Reshaping a nanobody against an IS200-like transposase domain

The target was a transposase IS200-like domain-containing protein from Bacteroidota, possibly just one domain of the full protein. The site was a mostly helical surface, rich in glutamates, with hydrophobic side chains among them and a loop alongside.

Target sequence: MNQHNRKTVRLKGYDYTSVGRYFVTIVTRDRLRLFGKIVDGEMVLNEFGEIAANEWENTMELRDNVSLGAYMIMPDHMHFLVHIDQQQEQKQFTPEELEKRAGAVAGKHMNKPGSLGAIVRGYKGAVTRQVLETIKAEMDLPNLQSLELIKICDALANEKTIWVRNYNEAIIKTEQHYENVTKYINDNPRKWDEQLKAKLKL

The binder, a 118-residue nanobody, started as: QVQLVESGGGLVRPGGSLRLSCAASGSTLILGAMGWYRQAPGKQRELVARILRAGITYYADSVKGRFTISRDNAKNAVYLQMNSLKPEDTAVYYCNAKEGVLSDEGYWGQGTQVTVSS

Computed backbone of the complex, before any changes:
């Protein structure tokens, strides 16, 4: 279990299905650099990074009430702007359907369809499945000698997730805040590279 | 040293089908992700379809349901079955392959022309 205070900054009782704009951050377990590397201030995606990018782009196809702002996939984390553009009508469920949903999410928070939580959880699950499938296939192939792949396979071979639990989010209340977050997201690879180069110089 | 060679392009009427093939030579190792990109005159090269070594596939929205990508890992070959072709599919199609799953290095073919015209 991560020992940092990982209790979400989510406001208790806040309805995350509200129309609005959200800044979201998710992080790989153990800060594993799964998705690629920064070269000369640019993010260069590996195959896992391609999975992460494609699944994020697919979020619009999977959810009618969502559109995407800026996003950035970093080697060990990701930032997204997510727009919930229309409040979805609540579906009427039979008592039997409600009982199945409650049982199916034992040990987890039940998310309303179209909520931020549902969007993020669905995305994380889709990426996890594909990354772990790729890792299993690599372990079955003869003689692939990437030291980086071996380290990742060792770290994840028996794991069911690639992520730190939950996610961080901030509600974007003003246009200036939105612009600042957009710039932060787009500048992330350059700032990573600058920080790394400054550290190595020391 | 790794060379990718595309084949199977040509001229076809709208609604027709073509199957593109790309074979790698110069490597005994199984390559990573493989895929097809295309470039029409005056336009940027765009992704058409991609297939990971484990068989996971991705498609551009404009080709979903019409194109199918597949691969043969023993041959280091990738294929694109193109059905229900439209004039806007006209382009030079390029094969791409990554050296390995985590590699940011890759190889490109020289391209094969696909023309969809009445």
């Amino acid at each position: 279990m991560n020992q940092h205070n990982r209790k979400t900054v989510r406001l208790k009782g806040y309805d995350y299905t509200s129309v609005g704009r959200y800044f979201v951050t998710i992080v790989t377990r153990d800060r594993l650099r799964l998705f690629g590397k920064i070269v000369d201030g640019e993010m260069v995606l590996n195959e896992f990074g391609e999975i992460a990018a494609n699944e994020w782009e697919n979020t619009m196809e999977l959810r009618d009430n969502v559109s995407l702002g800026a996003y950035m996939i970093m080697p060990d984390h990701m930032h997204f702007l997510v727009h919930i553009d229309q409040q979805q009508e609540q579906k009427q469920f039979t008592p039997e359907e409600l009982e199945k949903r409650a049982g199916a999410v034992a040990g987890k928070h039940m998310n309303k369809p179209g909520s931020l939580g549902a969007i993020v959880r669905g995305y994380k699950g889709a990426v996890t499945r594909q990354v772990l499938e790729t890792i299993k296939a690599e372990m079955d192939l003869p003689n692939l000698q990437s030291l980086e792949l071996i380290k990742i396979c060792d770290a994840l071979a028996n794991e069911k997730t690639i992520w730190v639990r939950n996610y961080n989010e901030a509600i974007i209340k003003t246009e200036q805040h939105y612009e600042n977050v957009t710039k932060y997201i787009n500048d992330n690879p350059r700032k990573w590279d600058e920080q790394l180069k400054a550290k190595l110089k020391l | 040293q790794v060379q990718l060679v595309e084949s199977g392009g040509g001229l076809v009427r709208p609604g027709g089908s073509l199957r593109l093939s790309c074979a790698a030579s110069g490597s005994t190792l199984i390559l990573g992700a493989m895929g097809w990109y295309r470039q029409a005159p005056g336009k940027q090269r765009e992704l058409v379809a991609r297939i990971l070594r484990a068989g996971i596939t991705y498609y551009a929205d404009s080709v979903k349901g019409r194109f199918t990508i597949s691969r043969d890992n023993a041959k280091n070959a990738v294929y694109l079955q193109m059905n229900s072709l439209k004039p806007e599919d006209t382009a030079v199609y390029y094969c791409n392959a990554k050296e390995g799953v985590l590699s940011d290095e890759g190889y490109w073919g020289q391209g094969t022309q696909v023309t969809v015209s009445s």

All structures here were modeled, and all binding outcomes were predicted from them rather than measured. Numbering runs sequentially along each chain, not by an antibody scheme. Every substitution was made in the binder, on the current lead, which was initially the starting design.

Scoring Gly32 to Lys with Val101 to His predicted poorer binding. In CDR1, Gly32 had only grazed the target's Glu47, while Val101 in CDR3 had packed against target Glu47, Phe48 and Glu138. The variant had no reliable pose, so crowding by the larger side chains was only a guess.

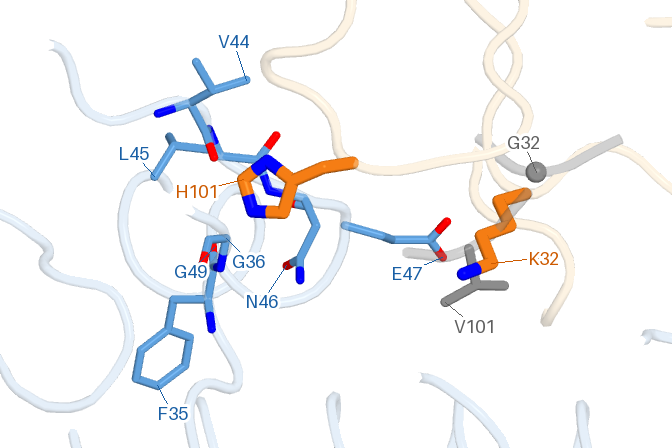
Val101 to His and Gly32 to Lys overlaid on the lead's pose near target Asn46 and Glu47, with old side chains gray, new ones orange and target residues blue. Dashes in these pictures mark polar contacts in a single prediction; some don't hold up in repeat predictions, and the text doesn't count them.

Relative to the current lead, Arg53 to Gly with Leu102 to Met was predicted to bind worse, and its placement was uncertain. Glycine could not replace the salt bridge from CDR2's Arg53 to target Glu138. Methionine, though hydrophobic, may have fitted less well than leucine against target Phe48, Leu149 and Ile152.

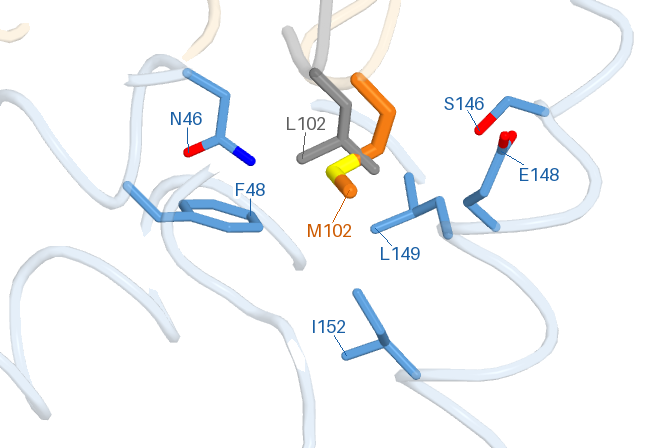
Leu102 to Met beside target Phe48, Leu149 and Ile152.

With Gly32 to Ile and Arg50 to Lys, the binder was predicted to hold the target less firmly. No dependable pose emerged. Lysine kept the charge that had paired CDR2's Arg50 with target Glu50, so either its different geometry or the bulk at position 32 may have mattered.

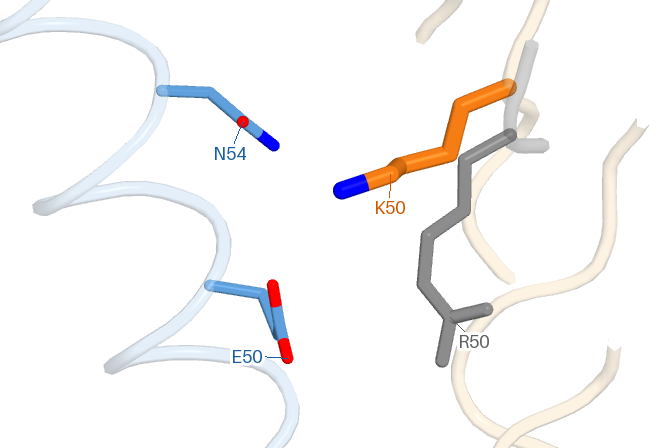
Arg50 to Lys near target Glu50 and Asn54.

Scoring Leu52 to Pro with Tyr58 to Phe pointed to weaker predicted binding, without a clear pose. Leu52 had rested on target Glu47 and Ile51, and proline could have distorted CDR2. Phenylalanine lacked the hydroxyl that likely made Tyr58's hydrogen bond to target Gln130.

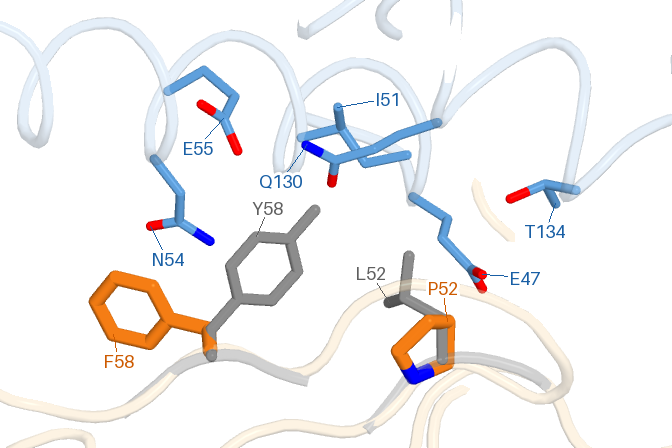
Tyr58 to Phe and Leu52 to Pro overlaid on the lead's pose near target Ile51, Asn54 and Gln130.

Against the current lead, Ile56 to Gln with Leu102 to Asn was expected to lose affinity, and could not be placed with confidence. Ile56 in CDR2 had leaned on target Gln130. Both replacements were polar, and asparagine seemed a poor match for the greasy target patch around Phe48.

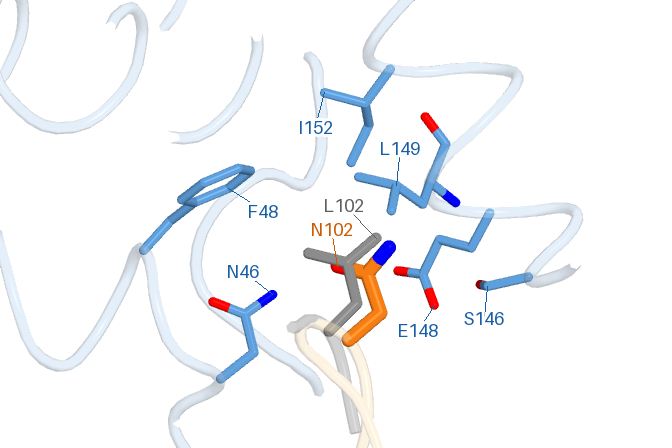
Leu102 to Asn overlaid on the lead's pose near target Phe48 and Leu149.

With Leu52 to Ala and Lys98 to Glu, the predicted grip loosened and the pose became uncertain. Alanine offered less surface to target Ile51. Lys98 in CDR3 had formed a salt bridge with target Glu50, so reversing its charge plausibly introduced repulsion.

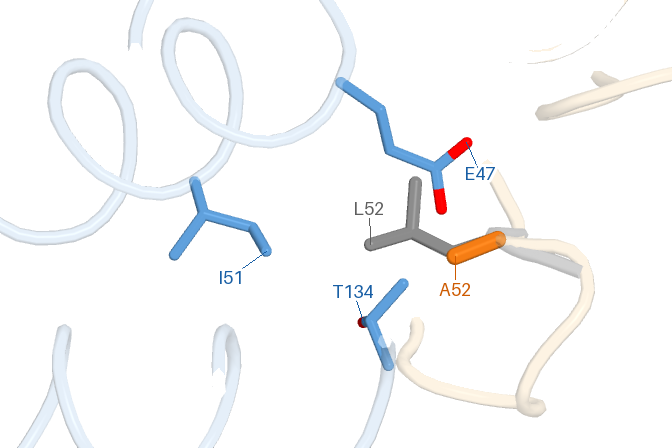
Leu52 to Ala overlaid on the lead's pose near target Glu47 and Ile51.

Scoring Arg50 to Gly with Asp104 to Arg gave poorer computed binding, with no trustworthy pose. Binder Arg50 had paired with target Glu50, and Asp104 in CDR3 with target Lys37. Neither new residue could sustain those salt bridges.

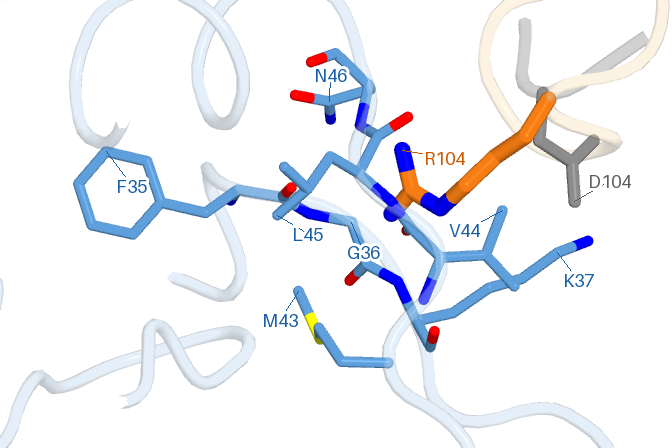
Asp104 to Arg overlaid on the lead's pose near target Lys37 and Val44.

Relative to the current lead, Arg50 to Trp with Arg53 to Lys was expected to bind worse. Tryptophan put an uncharged ring where arginine had met target Glu50, while lysine might still have reached target Glu138. The modeled pose was too doubtful to tell.

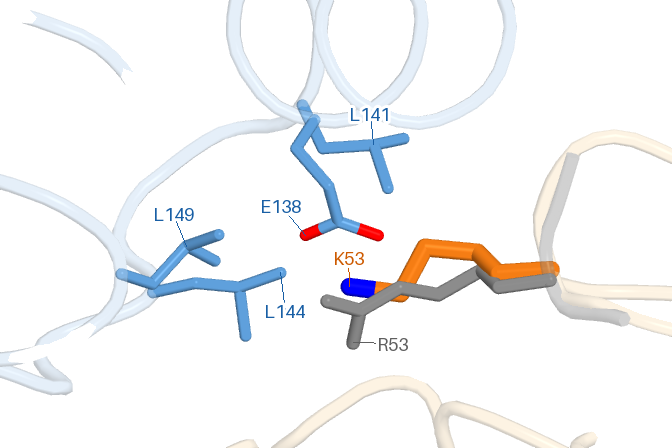
Arg53 to Lys overlaid on the lead's pose near target Glu138 and Leu141.

With Leu29 to Phe and Leu52 to Phe, the binder was expected to hold less firmly, and had no convincing pose. Leu29 in CDR1 had merely brushed target Asn143. Position 52 had made closer contact, and a ring may have fitted badly against target Glu47 and Ile51.

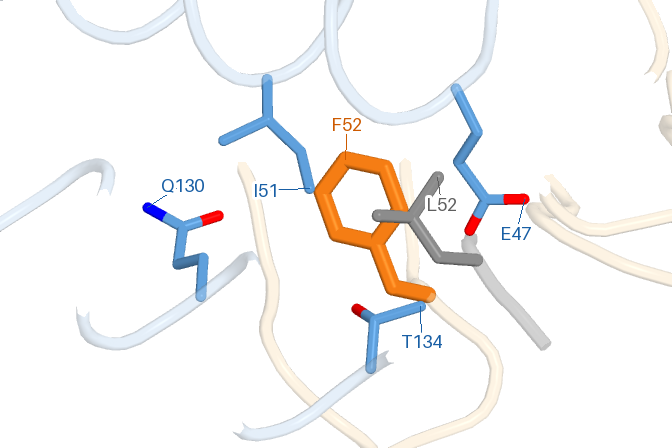
Leu52 to Phe beside target Glu47, Ile51 and Thr134.

Scoring Ile30 to Ser with Val101 to Ile predicted better binding, and this variant became the current lead. Ile30 in CDR1 had grazed target Leu141, and serine also lay lightly against target Glu138, Asn143 and Gln145. Ile101 kept valine's backbone hydrogen bond to target Glu47 and its packing on Phe48, but traded Glu138 for Leu149, plausibly a better partner for a hydrophobic side chain. Elsewhere, binder Tyr58 left target Ile51, and binder Asp61 no longer sat near the like-charged target Glu61. Neither substitution could be credited alone.

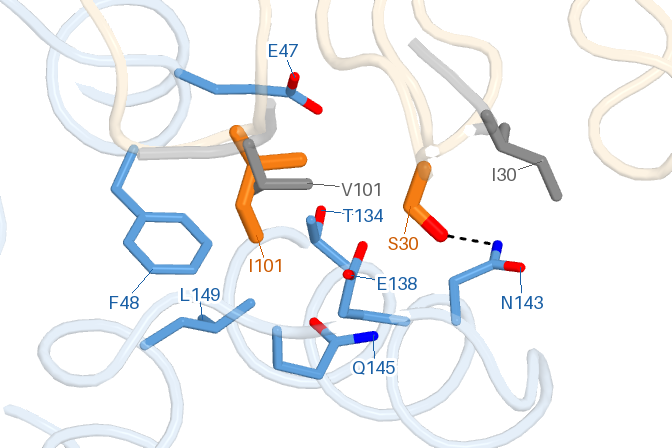
Val101 to Ile and Ile30 to Ser near target Phe48, Asn143 and Leu149.

Compared with this new lead, Arg53 to Tyr with Leu102 to Phe was predicted to bind far worse, with no reliable pose. Tyrosine gave up the charge that had paired with target Glu138, and phenylalanine may have been too bulky for leucine's place against target Phe48 and Leu149.

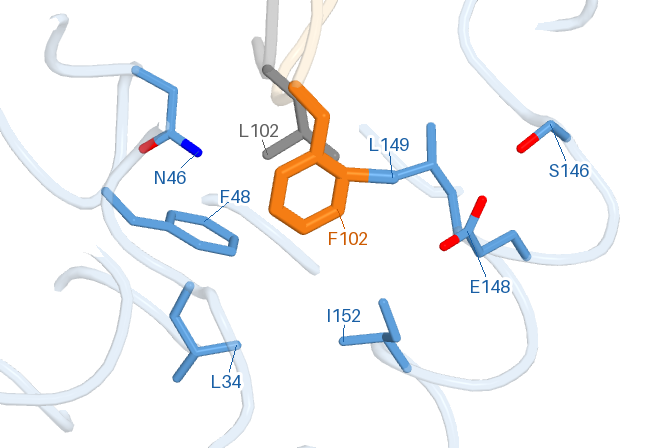
Leu102 to Phe beside target Phe48, Leu149 and Ile152.

With Thr57 to Ala and Gly100 to Ser, the binder was predicted to hold the target far more firmly, and both were carried forward. Position 57 in CDR2 made no lasting contact either way. Gly100 in CDR3 had made none, but serine packed against target Gln145 and Ser146 and hydrogen-bonded to the latter's backbone. That made it the likelier contributor, though it was not tested alone.

The pose also shifted. Binder Ser30 gained a backbone hydrogen bond to target Asn143, Leu52 met target Thr134, and Tyr58 met target Glu50. Binder Arg53 lost its salt bridge to target Glu138, and both Arg53 and Ile101 lost backbone hydrogen bonds to target Glu47.

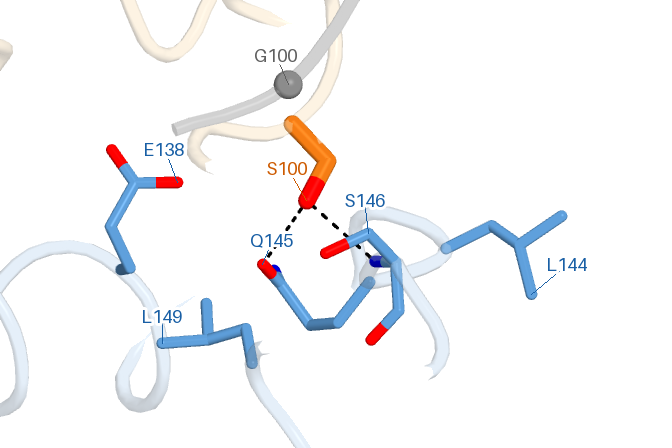
Gly100 to Ser beside target Gln145 and Ser146.

Scoring Leu102 to Arg with Ser103 to Val pointed to much poorer predicted binding. Leu102 had packed against target Asn46, Phe48, Glu148 and Leu149, whereas arginine found no stable partner. The binder adopted a different pose, and position 103, which had skimmed target Ser146, now lay on target Tyr71. Putting a charge into the hydrophobic patch was a plausible cause.

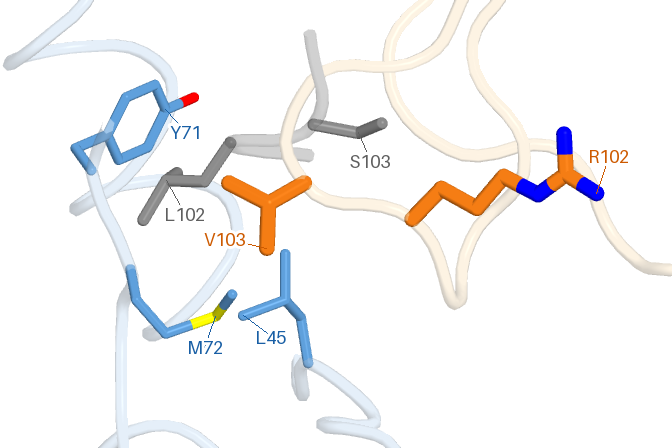
Leu102 to Arg and Ser103 to Val near target Leu45, Tyr71 and Met72, with the old binder overlaid on the new pose.

Relative to the current lead, Ile56 to Gly with Asp104 to Glu was expected to bind about the same, and was not kept. Glu104 preserved the salt bridge to target Lys37. Glycine lost isoleucine's packing on target Ile51 and Gln130, perhaps offset by a new hydrogen bond from binder Ala57's backbone to target Asn54.

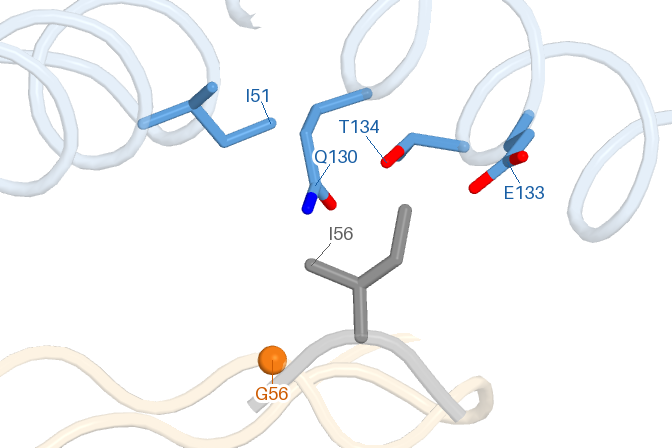
Ile56 to Gly near target Ile51 and Gln130.

With Gly32 to Ile and Asp104 to Glu, the predicted hold was far weaker and the pose unresolved. Gly32 had just touched target Glu138. Since Glu104 had been tolerated in the previous variant, suspicion fell on isoleucine, which may have lacked room.

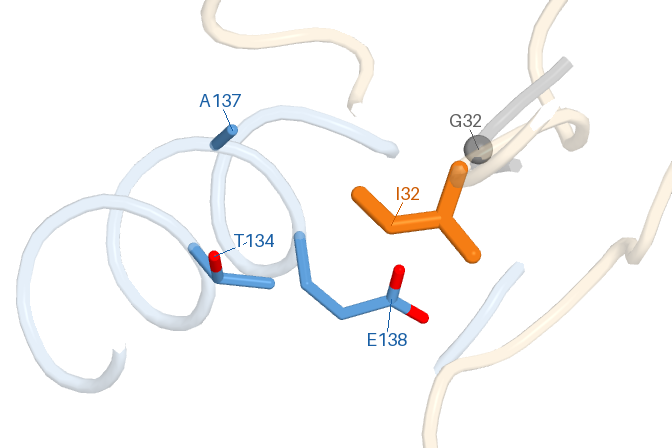
Gly32 to Ile near target Thr134, Ala137 and Glu138.

The best design combined Ile30 to Ser, Thr57 to Ala, Gly100 to Ser and Val101 to Ile. It was predicted to bind far better than the start, with moderate confidence in the modeled interface.

Final sequence: QVQLVESGGGLVRPGGSLRLSCAASGSTLSLGAMGWYRQAPGKQRELVARILRAGIAYYADSVKGRFTISRDNAKNAVYLQMNSLKPEDTAVYYCNAKESILSDEGYWGQGTQVTVSS

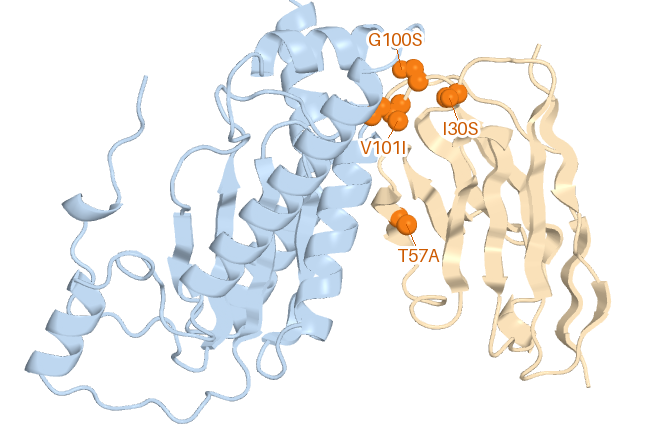
The final complex, with the target pale blue, the binder pale orange and the side chains changed from the start as orange spheres.

The predictions favored aliphatic side chains, binder Ile101 and Leu102, against the target's Phe48 and Leu149, with small polar Ser100 and Ser30 along its Asn143 to Ser146 loop. They also favored complementary charges: binder Arg50 with target Glu50, Lys98 with target Glu47 in the final pose, and an acid at 104 with target Lys37. Binder Leu52, Arg53 and Tyr58 supplied further packing, while Ile56 appeared more dispensable.

Substitutions always came in pairs, so the cautions were inferences. The predictions argued against bulk at binder position 32, charge reversals at 98 or 104, and replacing Arg50, Leu52, Arg53 or, especially, Leu102, where every alternative came with weaker predicted binding.